Editing a minibinder against an actinomycete polyketide cyclase

The target is a polyketide cyclase from Actinomycetes, or possibly one domain of it.

Target sequence: MASVKKELIIEAPAEQIWAIIRDFVAGPVRMAPGFATDSKLDGQDVRVVEFANGSTLRERLITLDEDERRFVYSIIGGSVTPAHNNASMQVFPHGDAHTRFVWRHDVLPAELADAFSPGMDEGLRVFKQTQEAAV

The site has a helical side, running from target E111 to R125, with nonpolar residues such as L112, A115, F116 and P118 between its charged ends. Beside it lie target F35, P109 and two stretches of loop and strand, A52 to S55 and G78 to A83, which offer backbone groups and small polar side chains for hydrogen bonding.

The binder has 65 residues and meets the site with two helices. Starting sequence: SDDDEEEAEELRRQIQAVEVLIVKLGNPIMFAQRGGDPEEVKRVRKEAKVAQAIRKALQEALAAL

Predicted complex (target, then binder):
């Protein structure tokens, strides 16, 4: 399967979650400190994110949609250079105080979807824990 | 040349395969953050370094065509 989707409920307000996601350069470390260990701007529209496992990803900003609370990026290099990648994070309200968070990757070669999945799970575990502690 | 094009396609396939391996090798290292075996982490980091070196060599071979 060339696609992976992760979805979870975060017991924190949607505006709090979106404020982190929309912060292109600082967002990854704010989102999941200790999982993402550094993030730097490289040019106008690329962030270079370092992870605790020593890997790096070069991620190009594609869309930052404030109305839909939808952020889209593409992995274009670093420790891997997918032949194709489109990734999105979207933030939905879940009642007045919580968030439904959706994270997708569409990738080629298709084997990268399953390869990314465990790291995405770990990132989301840190994300949920971090943001709920900050409420 | 046709031979160069055929070699480039094979190198690209090999680069993709090693990149999938690199991502997979990174997963146990992430999980070790929660109390993994230090010797297993050391071994996996060494394997990841070797995989990255292989990737780099393949990329250089592709660029030389």
């Amino acid at each position: 399967m060339a696609s992976v989707k992760k979805e979870l409920i975060i017991e924190a307000p949607a505006e709090q979650i979106w404020a982190i996601i929309r912060d292109f350069v600082a967002g990854p470390v704010r989102m999941a400190p200790g999982f993402a260990t550094d993030s730097k701007l490289d040019g106008q529209d690329v962030r270079v994110v370092e992870f605790a496992n020593g890997s790096t990803l070069r991620e190009r900003l594609i869309t930052l949609d404030e109305d839909e609370r939808r952020f889209v990026y593409s992995i274009i290099g670093g420790s891997v250079t997918p032949a194709h990648n489109n990734a999105s994070m979207q933030v939905f309200p879940h009642g007045d105080a919580h968030t439904r968070f959706v994270w997708r990757h569409d990738v080629l070669p298709a084997e990268l979807a399953d390869a990314f999945s465990p790291g995405m799970d770990e990132g989301l575990r840190v994300f949920k824990q971090t943001q709920e502690a900050a409420v | 040349s046709d031979d160069d094009e055929e070699e480039a396609e094979e190198l690209r396939r090999q680069i993709q395969a090693v990149e999938v391996l690199i991502v997979k090798l990174g997963n146990p290292i992430m999980f070790a953050q929660r109390g993994g075996d230090p010797e297993e982490v050391k071994r996996v980091r060494k394997e990841a370094k070797v995989a990255q070196a292989i990737r780099k060599a393949l990329q250089e071979a592709l660029a030389a065509l």

All structures here are computed rather than measured, so read every effect on binding as a prediction. Each candidate is made from the template, the best design so far, and compared with it. Edits always refer to the binder.

1. E19S/K56E/Q59L gives a poorer predicted binder than the starting design, which remains the template. On helix 1, binder S19 keeps the glutamate's contact with target V80 and its hydrogen bond to the T81 backbone. On helix 2, position 56 has no lasting contact before or after its charge is reversed, and L59 only grazes target T81. Other binder residues even gain contacts, so the interface does not explain the loss.

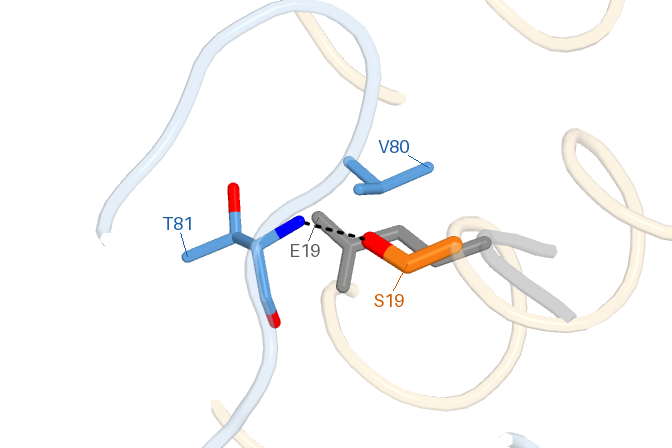
E19S beside target V80 and T81, with the old side chain in gray, the new one in orange and target residues in blue. Here and below, any dashes link polar atoms that lie close in one sampled model; the discussion ignores those that don't recur across predictions.

2. With V20G/M30L/Q52Y, the modelled interaction gets much weaker. The candidate cannot be placed reliably on the target. In the template, binder V20 rests against target E111 and L112, M30 reaches target F35, N53 and G119, and Q52 skims target S79. Glycine removes a nonpolar side chain and tends to loosen a helix, while leucine has less reach than methionine. Either could contribute, as could the bulky tyrosine.

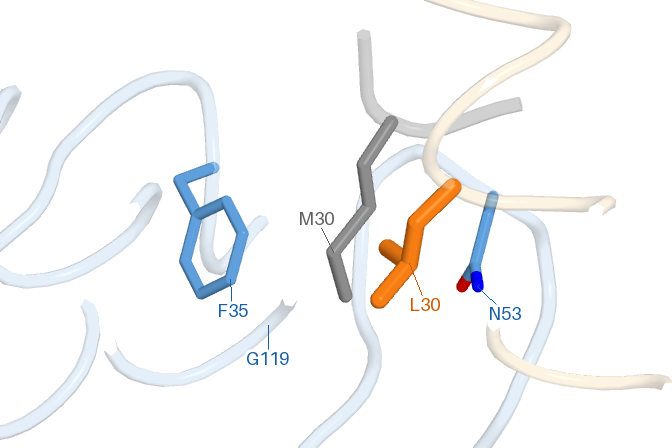
M30L with target F35, N53 and G119.

3. K24Y/N27S/Q33W is predicted to weaken binding. Binder K24 and Q33 touch target A115 and A52 respectively, but neither aromatic replacement finds a steady partner. Binder S27 bonds to the backbone of target G119, whereas the asparagine bonds to that of A115. The binder shifts, and its G26 loses a backbone hydrogen bond to target N53. Larger side chains do not necessarily add contact.

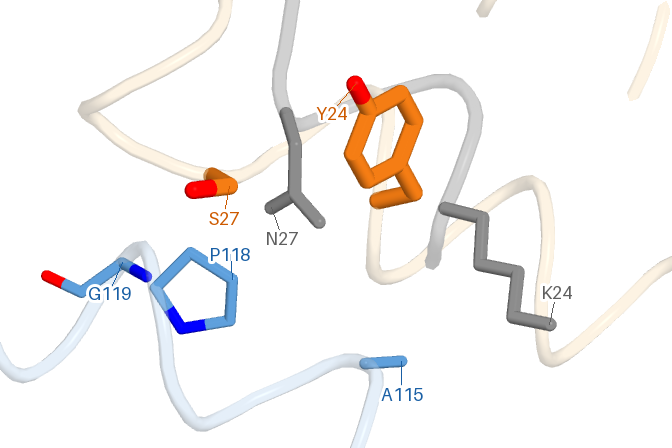
N27S and K24Y near target A115, P118 and G119.

4. The M30V/Q33Y/R45Q candidate is a poorer predicted binder. Binder V30 only brushes target N53, giving up the methionine's contacts with F35 and G119. Binder Y33 lies against target G34 and F35 instead of A52, position 45 stays marginal, and binder F31 loses target P118. A short, branched valine plausibly cannot span the surface that methionine covers.

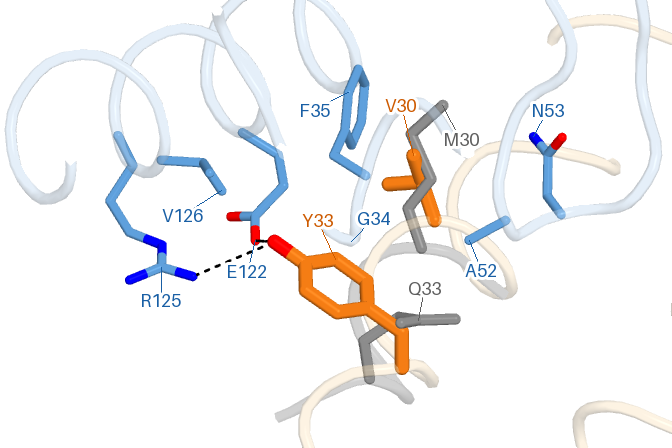
M30V and Q33Y among target residues including G34, F35, A52 and N53.

5. E19S/Q52K/R55H is predicted to strengthen binding, and all three edits enter the template. Where binder Q52 hardly meets target S79, K52 lies along S55 and S79 and hydrogen-bonds to S55 and the G54 backbone. Binder H55 trades the arginine's bond to the target G78 backbone for bonds to the S79 and T81 backbones and the T81 side chain, and also touches V80. Binder S19 keeps the glutamate's contacts, while I22 settles against target S79 and V80. A closer polar fit along these loops probably helps, though no single edit can be credited.

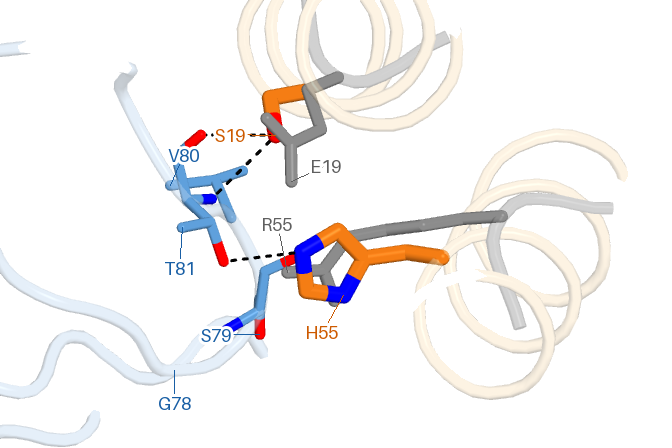
R55H and E19S beside target G78, S79, V80 and T81.

6. S19V/G26V/F31Y makes the modelled interaction much weaker, and no dependable bound arrangement emerges. In the template, the backbone of binder G26 hydrogen-bonds to target N53, a close approach that valine may obstruct. The other edits alter binder S19, next to target V80 and T81, and add a hydroxyl to binder F31, which lies against target P118 and E122. Their effects cannot be separated.

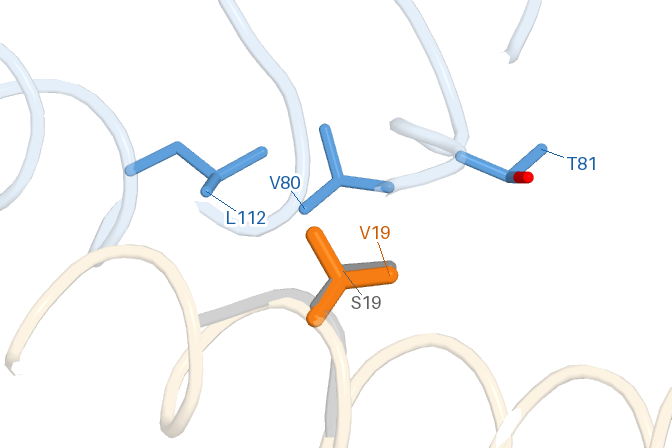
S19V, with the candidate laid onto the template's pose, near target V80, T81 and L112.

7. Q16D/K52Q/H55Y leaves predicted binding about the same, so the template stays. Binder D16 keeps target P109 but loses A83. Binder Q52 gives up the bonds to target G54 and S55 and bonds to the S79 backbone instead. Binder Y55 retains the contact with target V80 and the bond to the T81 backbone, suggesting that another polar ring can do part of histidine's job. Gains and losses may also cancel.

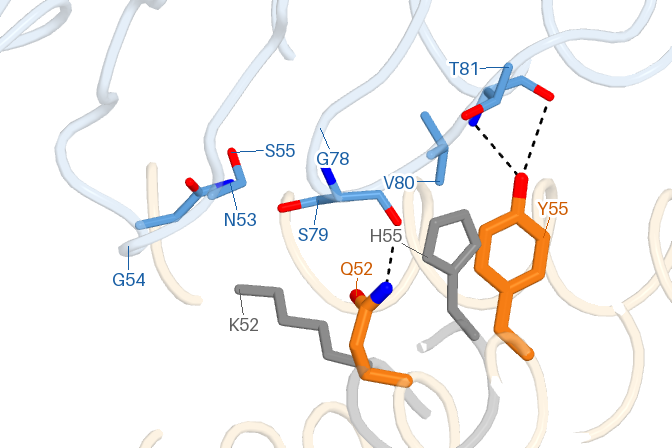
H55Y and K52Q with target N53 to S55 and G78 to T81.

8. I22V/R34M/K52Y yields a much poorer predicted binder. Binder V22 still touches target S79 and V80. Binder M34 reaches target E122 but cannot form the arginine's salt bridge, and Y52 covers target G54, S55 and S79 without the lysine's hydrogen bonds. The bond between binder G26 and target N53 also disappears. Simple contact seems a poor substitute for these polar interactions.

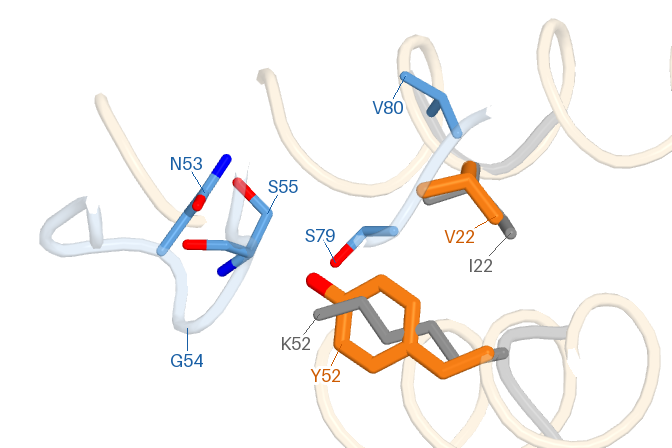
K52Y and I22V near target G54, S55, S79 and V80.

9. Q16S/K52Q/H55N is predicted to weaken binding greatly. Binder S16 keeps only target P109, and Q52 only target S79. Binder N55 still hydrogen-bonds to target S79 and T81 but lacks the ring's snug contact with S79 and V80. This candidate differs from candidate 7 only at positions 16 and 55, which points to a benefit from the aspartate, the ring or both.

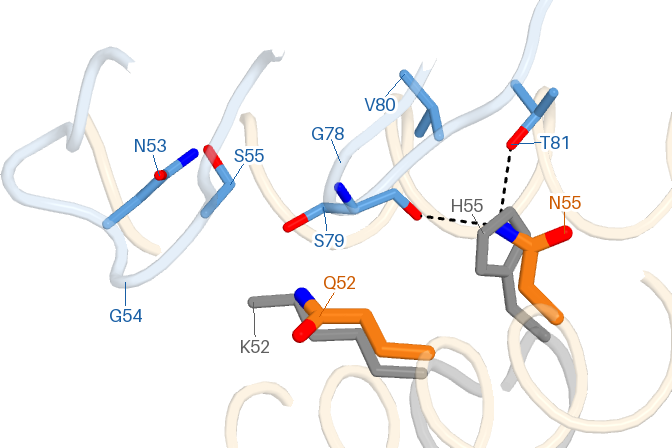
H55N and K52Q with target N53 to S55 and G78 to T81.

10. After Q16D/S19D/K52Q, the modelled interaction is essentially unchanged, and the edits are not kept. Binder D19 preserves the serine's contact with target V80 and its bond to the T81 backbone, while D16 stays on target P109. Binder Q52 hydrogen-bonds to target S79 in place of G54 and S55. Lysine at 52 therefore looks replaceable, at least alongside these aspartates.

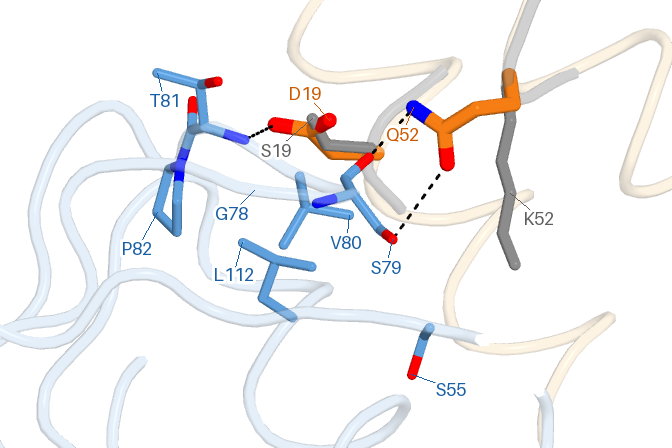
S19D and K52Q near target S55, S79, V80 and T81.

11. The G26H/N27I/M30H candidate is a far poorer predicted binder. Binder H26 presses against target N53 and S55 without the glycine's backbone bond, and binder K52 loses its hold on target S55. Binder I27 keeps target P118, but its side chain cannot bond to the A115 backbone. Binder H30 gains a bond to target N53 while losing G119 and E122. Crowding at position 26 and the lost hydrogen bonds are plausible causes.

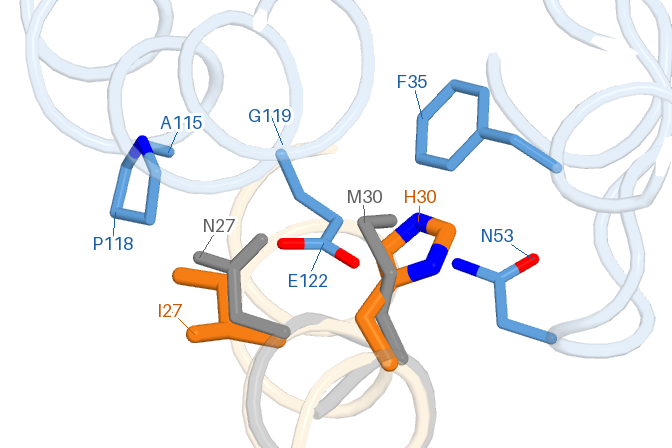
M30H and N27I with target F35, N53, A115, P118, G119 and E122.

12. With I15A/I29R/Q59K, the modelled interaction gets weaker. Binder A15 loses the isoleucine's faint touch on target T81, and K59 rests against that threonine without the glutamine's hydrogen bond. Binder R29 keeps the contact with target N53 and adds a bond to its backbone. That addition may be too little to offset the changes around target T81.

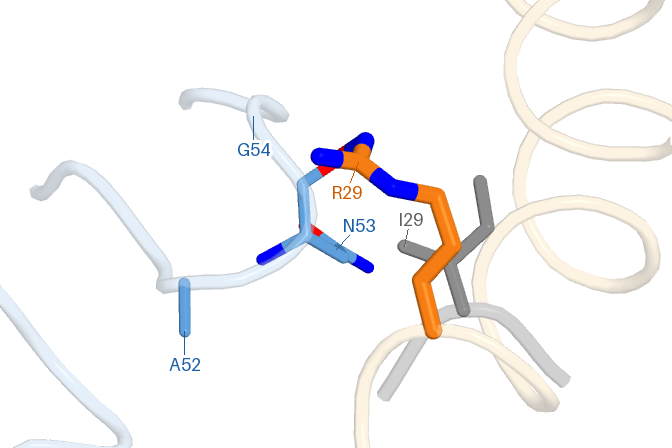
I29R beside target A52, N53 and G54.

13. V20F/Q33R/R34D is predicted to weaken binding sharply. The candidate's placement is uncertain, so only the template offers clues. Aspartate at binder position 34 would replace a salt bridge to target E122 with a like-charge pair, and phenylalanine may be too large for the space binder V20 fills beside target E111 and L112. Binder Q33 has only a glancing contact with target A52 to lose.

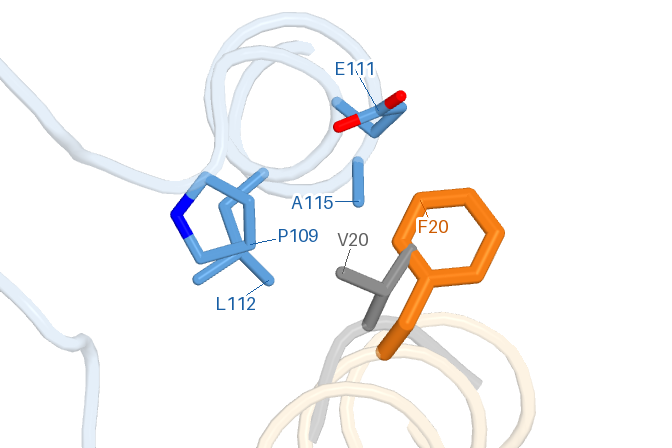
V20F with target P109, E111, L112 and A115.

14. V20M/R34N/H55Y produces a much poorer predicted binder, again with no trustworthy placement. Tyrosine at binder position 55, beside target V80 and T81, is tolerated in candidate 7, so suspicion falls on the other edits. Methionine may fit poorly against target E111 and L112, and a short, neutral asparagine cannot make the salt bridge to target E122.

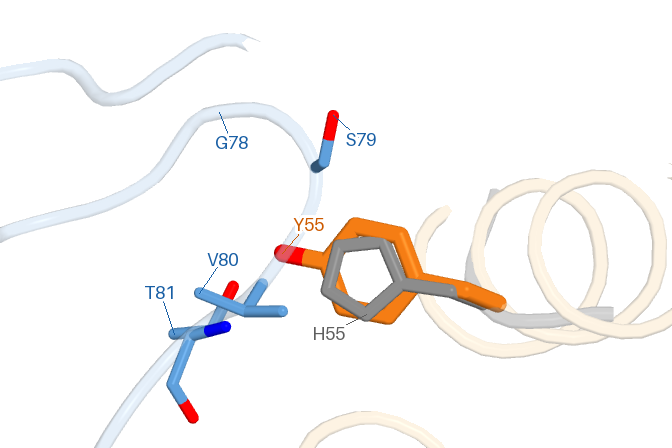
H55Y, with the candidate laid onto the template's pose, beside target G78 to T81.

15. Q14K/S19E/H55R makes the modelled interaction far weaker. Binder position 14 has no steady contact either way, and the other edits restore starting residues. Binder R55 returns to the target G78 backbone, abandoning S79, V80 and T81. Binder E19 keeps the serine's contacts, but I22 comes away from target S79 and V80. The longer side chains may hold this loop at a distance, and retaining binder K52 does not appear to compensate.

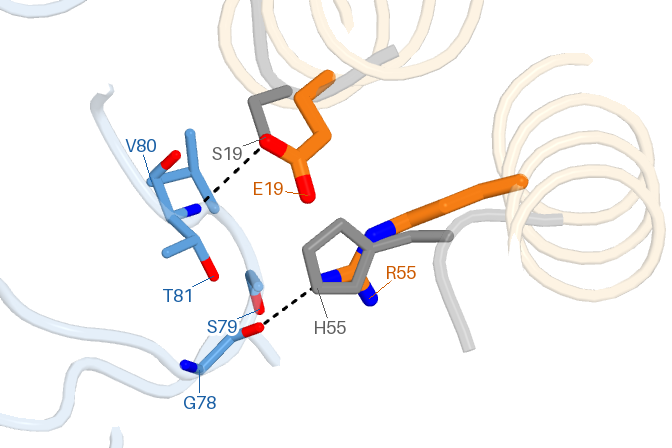
H55R and S19E beside target G78, S79, V80 and T81.

16. S19A/N27V/F31Y is predicted to weaken binding substantially. Binder A19 and V27 still touch target V80 and P118 respectively, but lose the hydrogen bonds to the T81 and A115 backbones. Binder Y31 leaves target E122 and scarcely reaches P118. Nonpolar replacements may leave target backbone groups without partners, although the looser ring contact could matter as much.

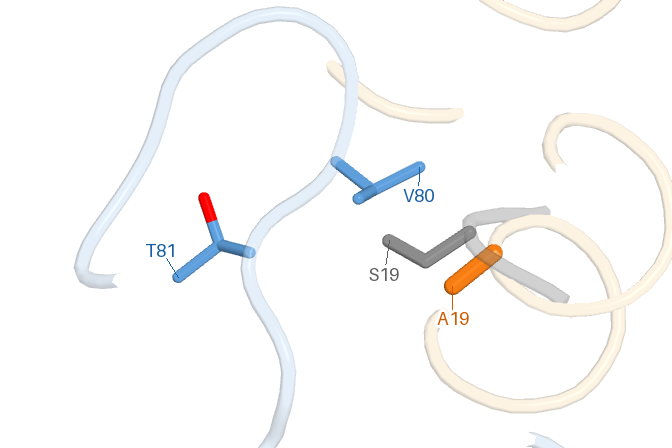
S19A next to target V80 and T81.

17. D3E/Q16D/P28Q gives a better predicted binder, which becomes the template. Binder D16 keeps target P109 and loses A83, while positions 3 and 28 make no steady contact before or after. Elsewhere, binder M30 trades target F35 and N53 for P118, R34 adds close contact with target E122, R45 bonds to the target A52 backbone, and S19 loses its bond to target T81. These mixed changes do not clearly explain the gain. Proline disrupts helical hydrogen bonding, so replacing it may steady helix 1, but that edit is not tested alone.

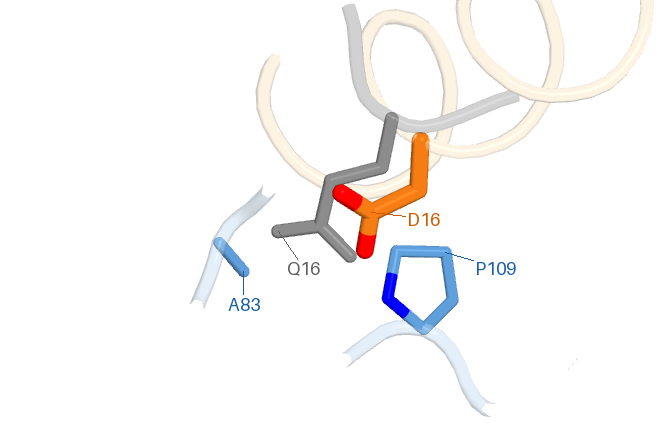
Q16D near target A83 and P109.

18. With V20A/G26A/R34H, the modelled interaction gets much weaker, and the template stays. The binder adopts a different pose, in which its A26 lies against target P109 and L112, whereas G26 bonds to target N53. Binder A20 and H34 have no steady partners, so the contacts with target E111 and L112 and the salt bridge to E122 are gone. Changing these positions together probably removes what holds helix 1 in register.

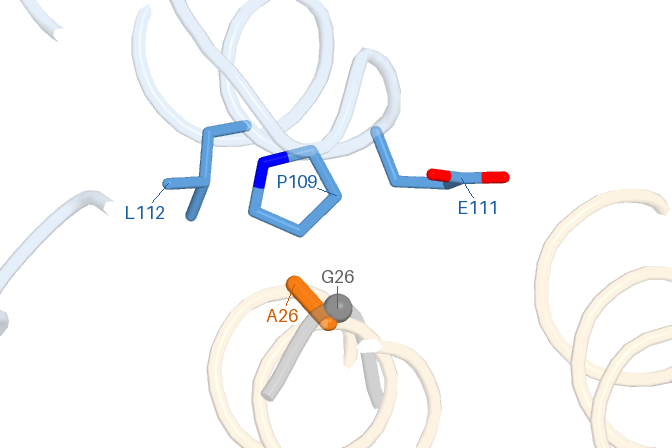
G26A, with the template laid onto the candidate's pose, near target P109, E111 and L112.

The best design is candidate 17, which carries D3E/Q16D/E19S/P28Q/Q52K/R55H. It is a far better predicted binder than the starting design, and its interface is modelled with confidence.

Final sequence: SDEDEEEAEELRRQIDAVSVLIVKLGNQIMFAQRGGDPEEVKRVRKEAKVAKAIHKALQEALAAL

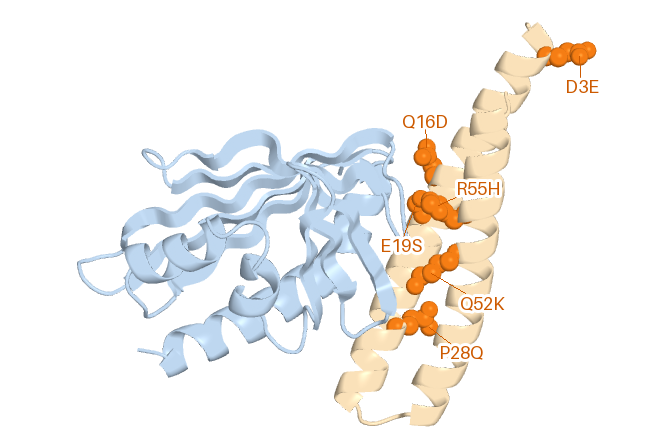
The whole final complex, with the target in pale blue, the binder in pale orange and side chains that differ from the start as orange spheres.

Against the target's helical side, the predictions favor keeping the face that helix 1 starts with. Binder V20 and V23 supply compact nonpolar contact with target E111, L112, A115 and F116. Binder N27 offers a hydrogen bond to the target A115 backbone, the flexible M30 and aromatic F31 cover target P118, and R34 brings a long, positive side chain to target E122. Glycine at binder position 26 appears to leave room for target N53.

Along target S79 to T81, the predictions favor a short polar residue at binder position 19, nonpolar contact from I22, and a ring that can hydrogen-bond at 55, with histidine retained and tyrosine tolerated in one combination. Binder K52 and Q59 add hydrogen bonds to target G54 and T81, though glutamine can serve at 52. The best design also has aspartate at 16 and no proline at 28.

The predictions disfavor combinations that resize binder V20, add a side chain at 26, replace M30 or R34, make 19 or 27 nonpolar, or put arginine or asparagine at 55. Because the edits come in groups, each of these preferences is an inference, best supported where several different replacements point the same way, as at binder positions 20, 26 and 34.